# Design review of a minibinder against CheW

The target was the chemotaxis protein CheW from Burkholderiaceae, possibly a single domain of it.

Target sequence: MLFVQFTLDQDRYVLDSSQIERVLPLAPLKVMPGVPAWVAGIFEYEGAPVPVIDLAALALGRRSHERLSTRLALVYYPHKSSTGVEPRRLGILLERATRTLSLDASAFGHAGVEATDARYLGPIARDAEGLVQWVRIEHVLPAPVQAQLFAESAA

Starting binder, 71 residues: MSDRIIKVRYRFFNIKDKLLHEGEIEMSEEEYKEMLEDGDEFASPAFEEIWNLLQKGVGSETLEIELEEIK

This is the structural model for those sequences.
Amino acid sequence: MLFVQFTLDQDRYVLDSSQIERVLPLAPLKVMPGVPAWVAGIFEYEGAPVPVIDLAALALGRRSHERLSTRLALVYYPHKSSTGVEPRRLGILLERATRTLSLDASAFGHAGVEATDARYLGPIARDAEGLVQWVRIEHVLPAPVQAQLFAESAA
Amino acid sequence: MSDRIIKVRYRFFNIKDKLLHEGEIEMSEEEYKEMLEDGDEFASPAFEEIWNLLQKGVGSETLEIELEEIK
Repeated sequence: MLFVQFTLDQDRYVLDSSQIERVLPLAPLKVMPGVPAWVAGIFEYEGAPVPVIDLAALALGRRSHERLSTRLALVYYPHKSSTGVEPRRLGILLERATRTLSLDASAFGHAGVEATDARYLGPIARDAEGLVQWVRIEHVLPAPVQAQLFAESAA
Repeated sequence: MSDRIIKVRYRFFNIKDKLLHEGEIEMSEEEYKEMLEDGDEFASPAFEEIWNLLQKGVGSETLEIELEEIK
């Protein structure tokens, strides 16, 4: 499987590249009031608003640095709606997201310690550079936040 | 030497390691070092130029940026 590697401080993480529609540079974001602080805002993509979350803010409580290596990963979020599970565009800010990593899914194993507030942190693999953890996109949004970000079709 | 202007080749690669675009840019040796070290400075003229290139055309799909001094 091909993954996009990123970091949170000194720790390596990966996203499944098949879930990524596009990797974008940072864009100016419109602030969303009334959402968690780790929701970075919204931007317009192909004529529609797309919500963006900041993974460093979600996981570490600090905003992502605005570096050349910071990327906006436009992903397919599996959103539950009245008609089933439908992919919705979600932006994710990722620090140092400039490399790929090829690993089999079987290389990943249990983390050994599970944090109930961080279900998006999945299994761990080891390579020549050390440990890497698989971030599960389907678990990054709590249900109330999904409703806030993707409420458009409820009317 | 801190004010020396150098030529740097830049290359943009997508997720599949395909070369999307390349070109040459002039910058100071200090700007080059800061970009290699993944510095935080948006105010640098060279940083802004590369940033703008990433937002246009094929650059908008870039994962990896490679910088190499032309000697």

The site on the target combined a strand surface, including Val4, Arg22, Val23, Arg71, Thr98 and Arg99, with loops at Pro25 to Leu26 and Glu66 to Ser69. All structures here were modelled, and every effect on binding is a prediction rather than a measurement.

A script chose the swaps and applied them to the template, meaning the best design so far. Swapped residues always belong to the binder, and the residues they touched belong to the target.

1. D3E, I15F and S60G changed binder loops. Asp3 had no steady contact, Ile15 rested on target Val4, and Ser60 grazed Val23 to Pro25. Binding under these swaps was predicted to be roughly preserved, and the template stayed. Phe15 also reached target Ser17 and Ile20 to Val23, but binder Met35 and Asp38 let go of target Leu68 and Arg67, respectively, which may have cancelled the gain.

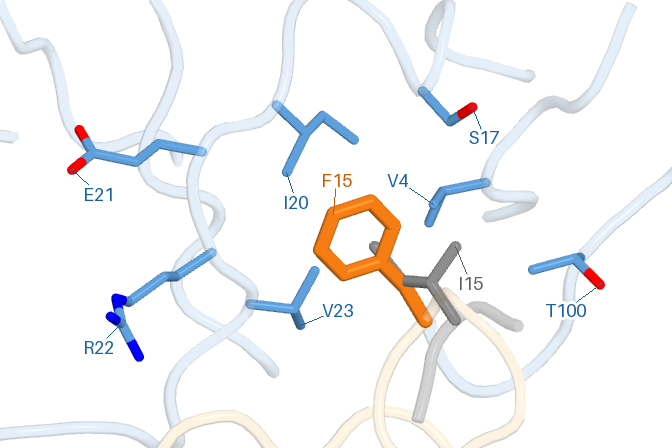
I15F, with the old side chain gray, the new one orange, and target residues including Val4, Ile20 and Val23 blue. Throughout, dashed lines are the polar contacts of just the one model drawn; the text goes by what most predictions agree on, which may be fewer bonds.

2. F42M, I50M and L63A replaced Phe42, which lay against target Glu66, Ile50, against Leu68, and Leu63, against Val23, Thr98 and Arg99. With them, the modelled association seemed to deteriorate sharply. No reliable binding arrangement emerged. Alanine may have been too short to cover the target's strands, though the methionines could also have contributed.

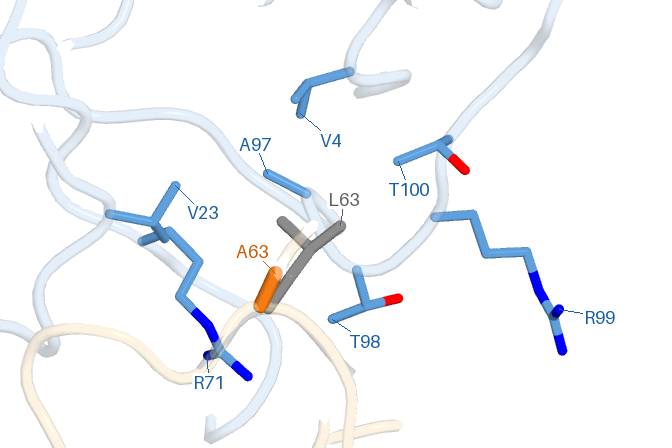
L63A, overlaid on the template's pose, near target Val23, Thr98 and Arg99.

3. L54A, L63F and E64A altered Leu54, on target Pro25, together with Leu63 on the strands and Glu64, which brushed Thr98 and Arg99. The variant was predicted to be strongly affinity-lowering. The binder could not be placed with confidence. Lost cover over target Pro25 and a rigid ring in place of leucine were both plausible causes.

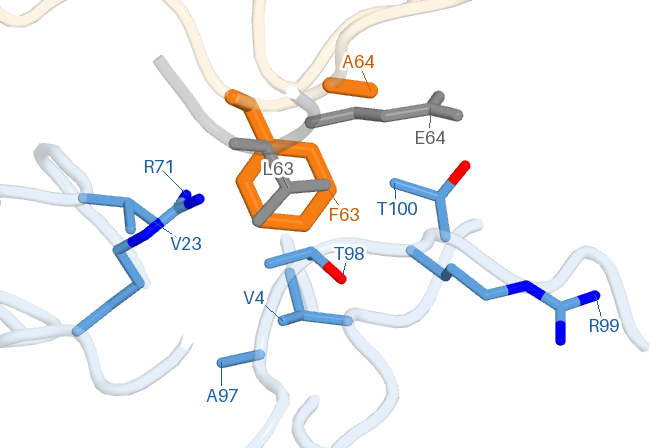
L63F and E64A beside target Val23, Arg71, Thr98 and Arg99.

4. I15Y, D40N and S60Y replaced Ile15, on target Val4, Asp40, on Arg67, and the lightly engaged Ser60. Predicted binding under these swaps was impaired. The pose was uncertain, so contacts could not show whether the bulky tyrosines or the lost charge near target Arg67 mattered more.

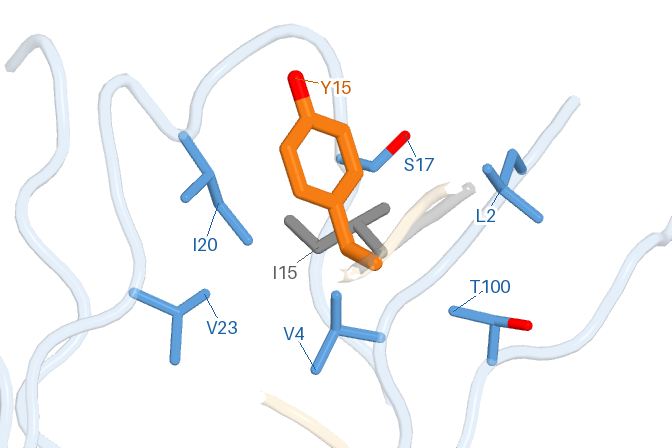
I15Y among target Leu2, Val4, Ile20 and Val23.

5. D38N, E61P and E64N each removed an acid. Asp38 had hydrogen-bonded to target Arg67 and Ser69, Glu61 had formed a salt bridge with Arg22, and Glu64 had skimmed Thr98 and Arg99. With these swaps, the computed association seemed to weaken greatly. No dependable pose remained. Losing negative charge may have suited this arginine-rich site poorly, and proline may have distorted the binder's loop.

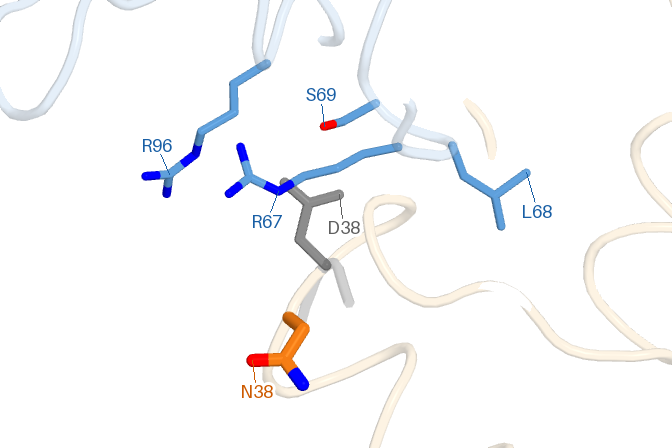
D38N, overlaid on the template's pose, near target Arg67, Ser69 and Arg96.

6. E41I and L54M changed Glu41, a loop residue without a steady partner, and Leu54, which met target Pro25 from helix 2. The variant was predicted to be affinity-enhancing and became the template. Ile41 lay along target Glu66, Arg67 and Leu68 and bonded backbone to backbone with Glu66, while Met54 stayed on Pro25. Trading an acid near target Glu66 for a nonpolar group probably helped, although neither swap was tested alone.

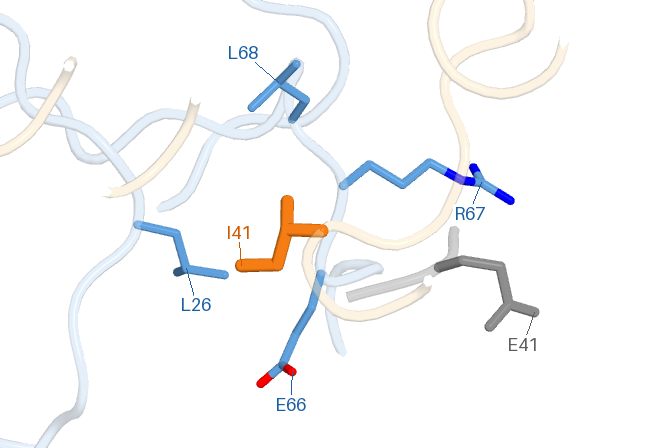
E41I beside target Glu66, Arg67 and Leu68, with the old binder overlaid on the new pose.

7. M35V, Q55F and E61W replaced Met35, on target Leu68, Gln55, which touched Pro25 and bonded to the Leu26 backbone, and Glu61, the partner of Arg22. Binding under these swaps was predicted to be severely impaired. The complex was poorly defined. Phenylalanine cannot make glutamine's hydrogen bond, nor tryptophan a salt bridge, and valine may have fallen short of target Leu68.

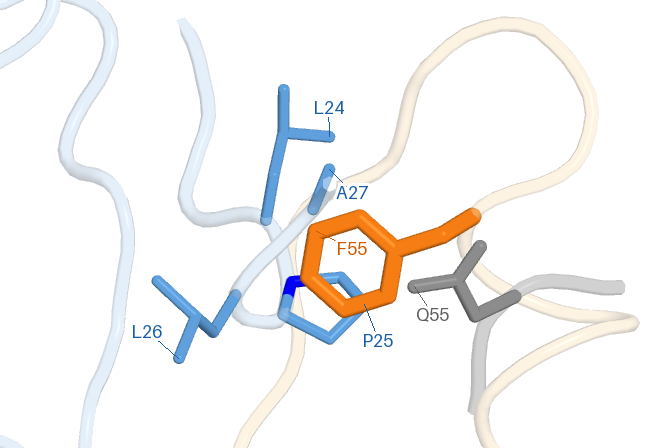
Q55F, overlaid on the template's pose, near target Pro25 and Leu26.

8. D40A, F47Y and E61N changed Asp40, which now only grazed target Glu66, Phe47, now without a steady contact, and Glu61, still paired with Arg22. With them, the modelled association seemed to improve, and all three entered the template. Asn61 stayed against target Arg22 and hydrogen-bonded to the Val23 backbone. Binder Ile15 gained target Leu2 and Val23, while binder Ile41 lost Glu66. The amide's bond to the strand may have outweighed the salt bridge, but its share was not isolated.

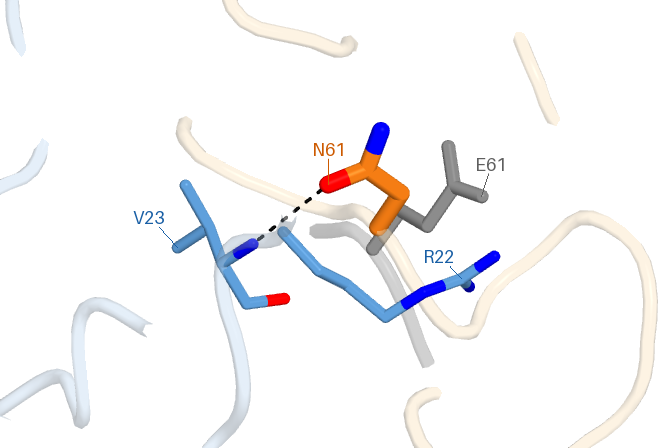
E61N beside target Arg22 and Val23.

9. I15L, L63F and I65V reshaped nonpolar residues. Ile15 had covered target Leu2, Val4, Ile20 and Val23, Leu63 had covered Val23, Thr98 and Arg99, and Ile65 had met Leu68. The variant was computed to be strongly affinity-lowering. Phe63 spread onto target Val4, Ala97 and Thr100, but Leu15 and Val65 made only glancing contact. The ring's wider reach apparently did not make up for looser packing elsewhere.

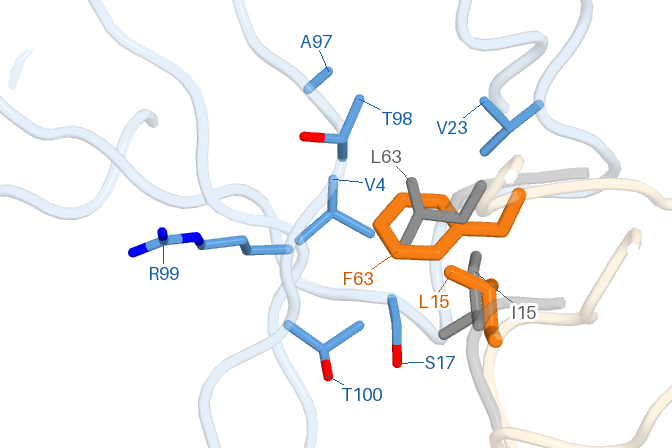
L63F and I15L near target Val4, Val23, Thr98 and Thr100.

10. S60R and L63Y replaced Ser60, by then hydrogen-bonded to target Arg22, and Leu63 on the strand surface. Predicted binding under this pair was greatly impaired. No trustworthy pose was found. Arg60 may have repelled target Arg22, and Tyr63 may have forced a hydroxyl into a largely nonpolar patch.

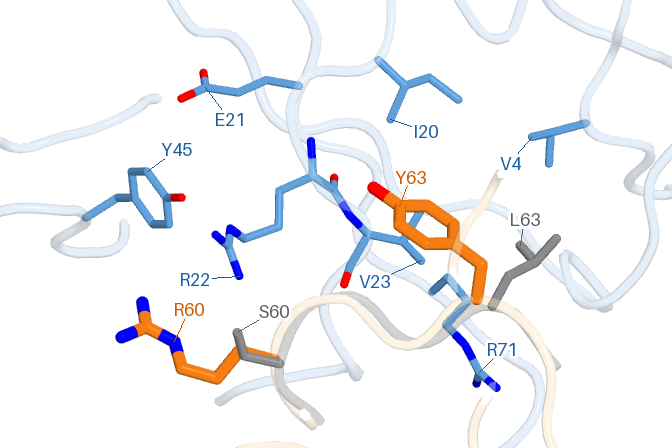
L63Y and S60R, overlaid on the template's pose, near target Arg22, Val23 and Arg71.

11. M54Q, Q55K and I65H changed Met54, on target Pro25 and Arg71, Gln55, on Pro25, and Ile65, on Leu68. With them, the computed association seemed to deteriorate markedly. His65 kept target Leu68 and bonded to Arg71, but Gln54 and Lys55 scarcely reached Pro25. A polar replacement for methionine was probably a poor match for the proline ring.

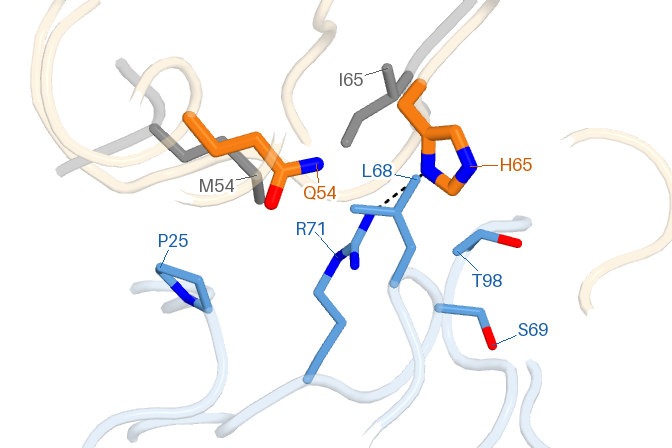
I65H and M54Q beside target Pro25, Leu68 and Arg71.

12. I15K, L63I and E64D altered Ile15 and Leu63, which shared target Val23, and Glu64, which brushed Thr98. The variant was predicted to be sharply affinity-lowering. Its placement was unresolved. Lysine would have brought a charge into a nonpolar patch, and isoleucine's branching near the backbone may have fitted position 63 badly.

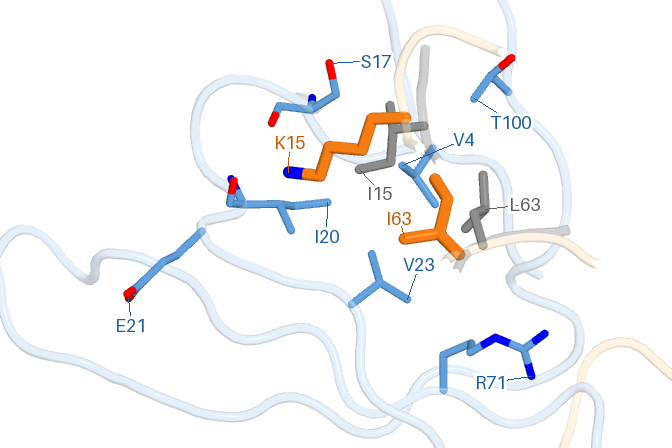
I15K and L63I, overlaid on the template's pose, near target Val4, Ile20 and Val23.

13. I50V, N61I and T62V replaced Ile50, on target Leu68, Asn61, bonded to the Val23 backbone, and Thr62, which made a backbone hydrogen bond with Arg71. Binding under these swaps was predicted to be heavily impaired. The model gave no firm pose. Isoleucine cannot reproduce the amide's bond, which may have mattered alongside the shorter reach toward target Leu68.

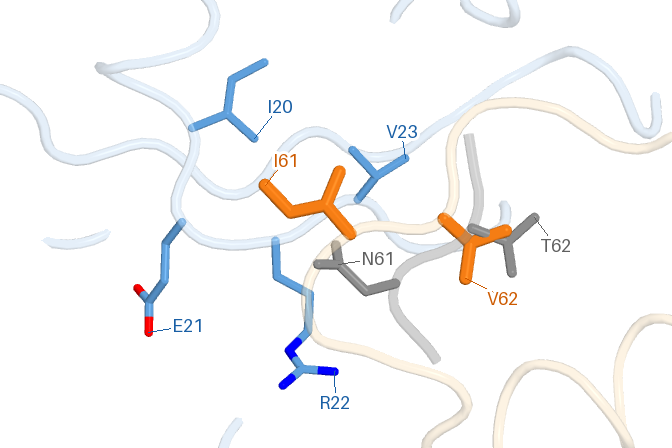
N61I and T62V, overlaid on the template's pose, near target Arg22 and Val23.

14. I15F, D38N and E64D changed Ile15 in its nonpolar patch, Glu64 near target Thr98, and Asp38, which bonded to Arg67 and Ser69 and formed a salt bridge with Arg96. With them, the modelled association seemed to deteriorate steeply. No contacts could be assigned reliably. I15F had been tolerated in variant 1, on an earlier template, which cast suspicion on the lost Asp38 charge without clearing the other swaps.

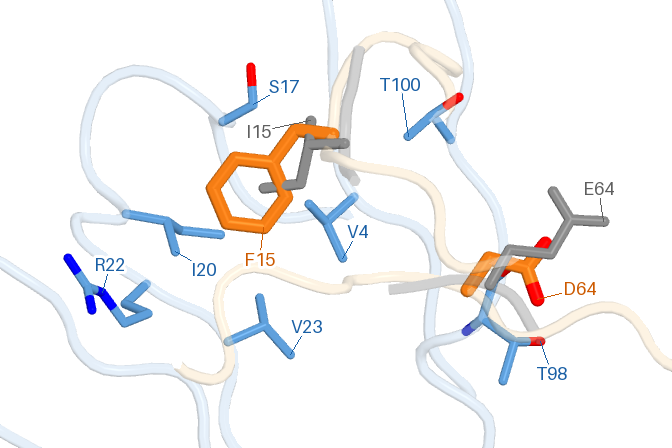
I15F and E64D near target Val4, Ile20, Val23 and Thr98.

15. F42K, A43G and S60T replaced Phe42, which only skimmed target Glu66, Ala43, which had no steady partner, and Ser60, bonded to Arg22. The variant was computed to be affinity-enhancing and became the template. Lys42 formed a salt bridge and a backbone-to-backbone bond with target Glu66, and Thr60 kept the Arg22 bond. Binder Asp38, Gly39 and Ala40 gained backbone hydrogen bonds with target Ser69, Arg67 and Leu68, respectively, though binder Ile65 left Leu68. Charge pairing, perhaps aided by glycine's flexibility, appeared to align the two loops.

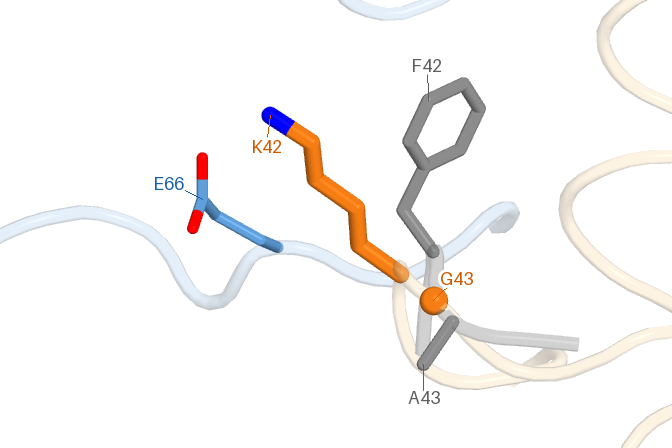
F42K and A43G beside target Glu66.

16. G39Q, A40Q and T60D altered Gly39 and Ala40, with their backbone bonds to target Arg67 and Leu68, and Thr60, bonded to Arg22. Predicted binding under these swaps was strongly impaired. Asp60 formed a salt bridge with target Arg22, but Gln39 only brushed Arg67, Gln40 shifted to Glu66, and binder Lys42 lost its backbone bond there. Disturbed loop pairing probably cost more than the salt bridge returned.

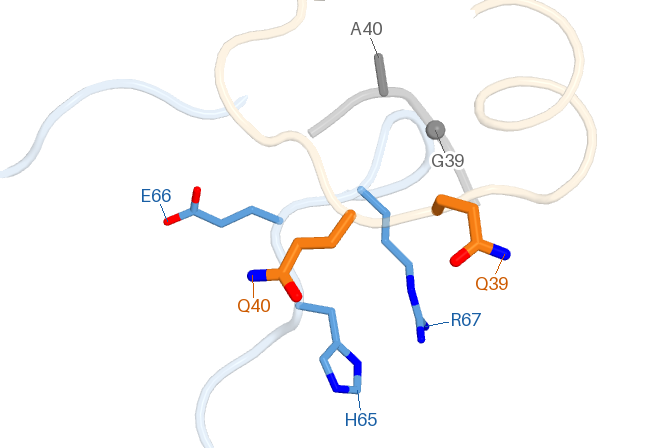
A40Q and G39Q near target His65, Glu66 and Arg67, with the old binder overlaid on the new pose.

17. I15E, E34N and K42L replaced Ile15, in the patch around target Val4, and Glu34 and Lys42, which formed salt bridges with Arg67 and Glu66, respectively. With them, the computed association seemed to weaken greatly. Glu15 left the patch for target Thr100, Asn34 made no steady contact, and Leu42 merely leaned on Glu66. The loss of nonpolar packing and of charge pairing may both have contributed.

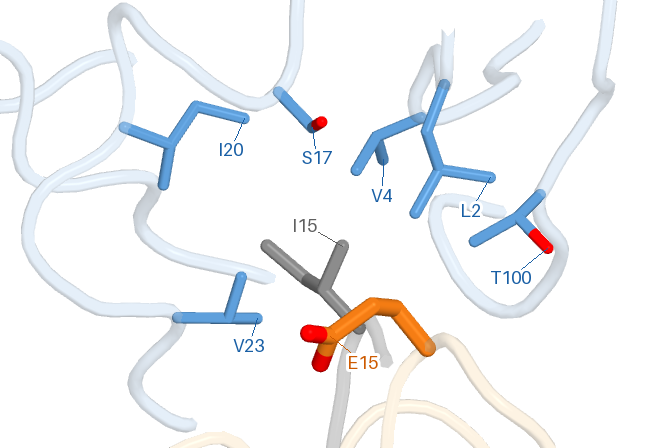
I15E near target Leu2, Val4, Val23 and Thr100.

18. G39K and W51H changed Gly39, with its backbone bond to target Arg67, and Trp51, which rested on Pro25 and bonded to the Leu26 backbone. The variant was predicted to be roughly affinity-preserving, and the template stayed. Lys39 had no steady contact, while His51 lost the packing but kept the hydrogen bond. A ring nitrogen able to donate that bond may have mattered more than ring size.

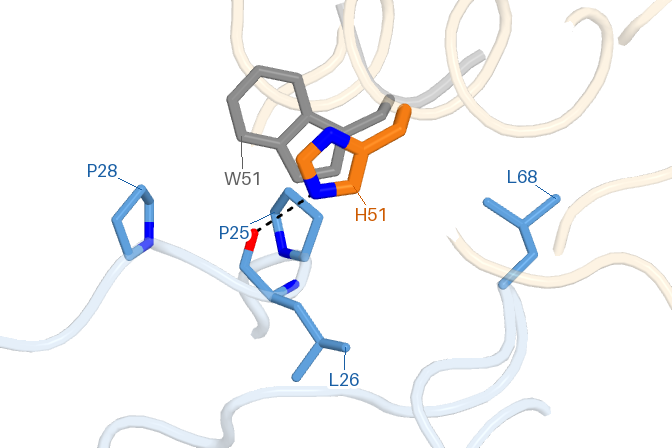
W51H beside target Pro25, Leu26, Pro28 and Leu68.

The best design was variant 15, which carried E41I and L54M from variant 6, D40A, F47Y and E61N from variant 8, and its own F42K, A43G and S60T. It was predicted to bind far better than the start, with a confidently modelled interface.

Final binder: MSDRIIKVRYRFFNIKDKLLHEGEIEMSEEEYKEMLEDGAIKGSPAYEEIWNLMQKGVGTNTLEIELEEIK

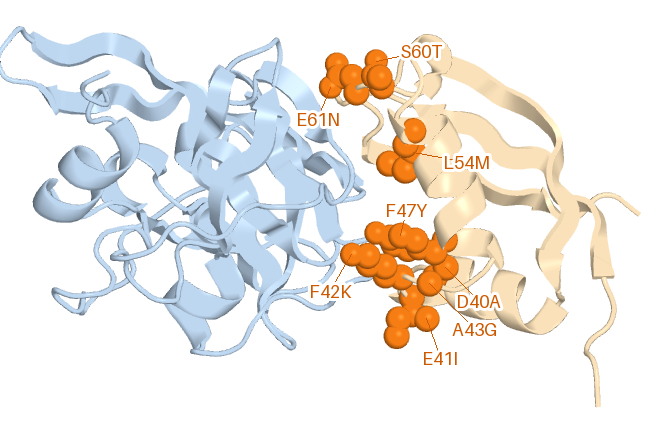
The final complex, with the target pale blue, the binder pale orange, and side chains that differ from the start as orange spheres.

Because swaps always came in groups, the preferences at single positions are inferences. On the target's strands, the predictions favored closely fitting aliphatic side chains: binder Ile15 over target Leu2, Val4, Ile20 and Val23, and binder Leu63 over Val4, Val23, Thr98 and Arg99. Every variant that replaced Leu63 or put a charge at position 15 fared far worse. Beside target Arg22 and Val23, they favored small, neutral hydrogen-bonding residues, as in binder Thr60 and Asn61.

Around target Pro25 and Leu68, the predictions favored nonpolar cover from binder Met35, Ile50 and Met54, with an aromatic ring at position 47 and a donor at position 51 for the target's Leu26 backbone. Along the target loop from Glu66 to Ser69, they favored backbone pairing through a small residue at binder position 40, supported by complementary charges: binder Glu34 and Asp38 against target Arg67, Asp38 also against Arg96, and binder Lys42 against Glu66. The predictions argued against neutralizing those charges, making the nonpolar contacts polar, or adding bulk simply to touch more of the target.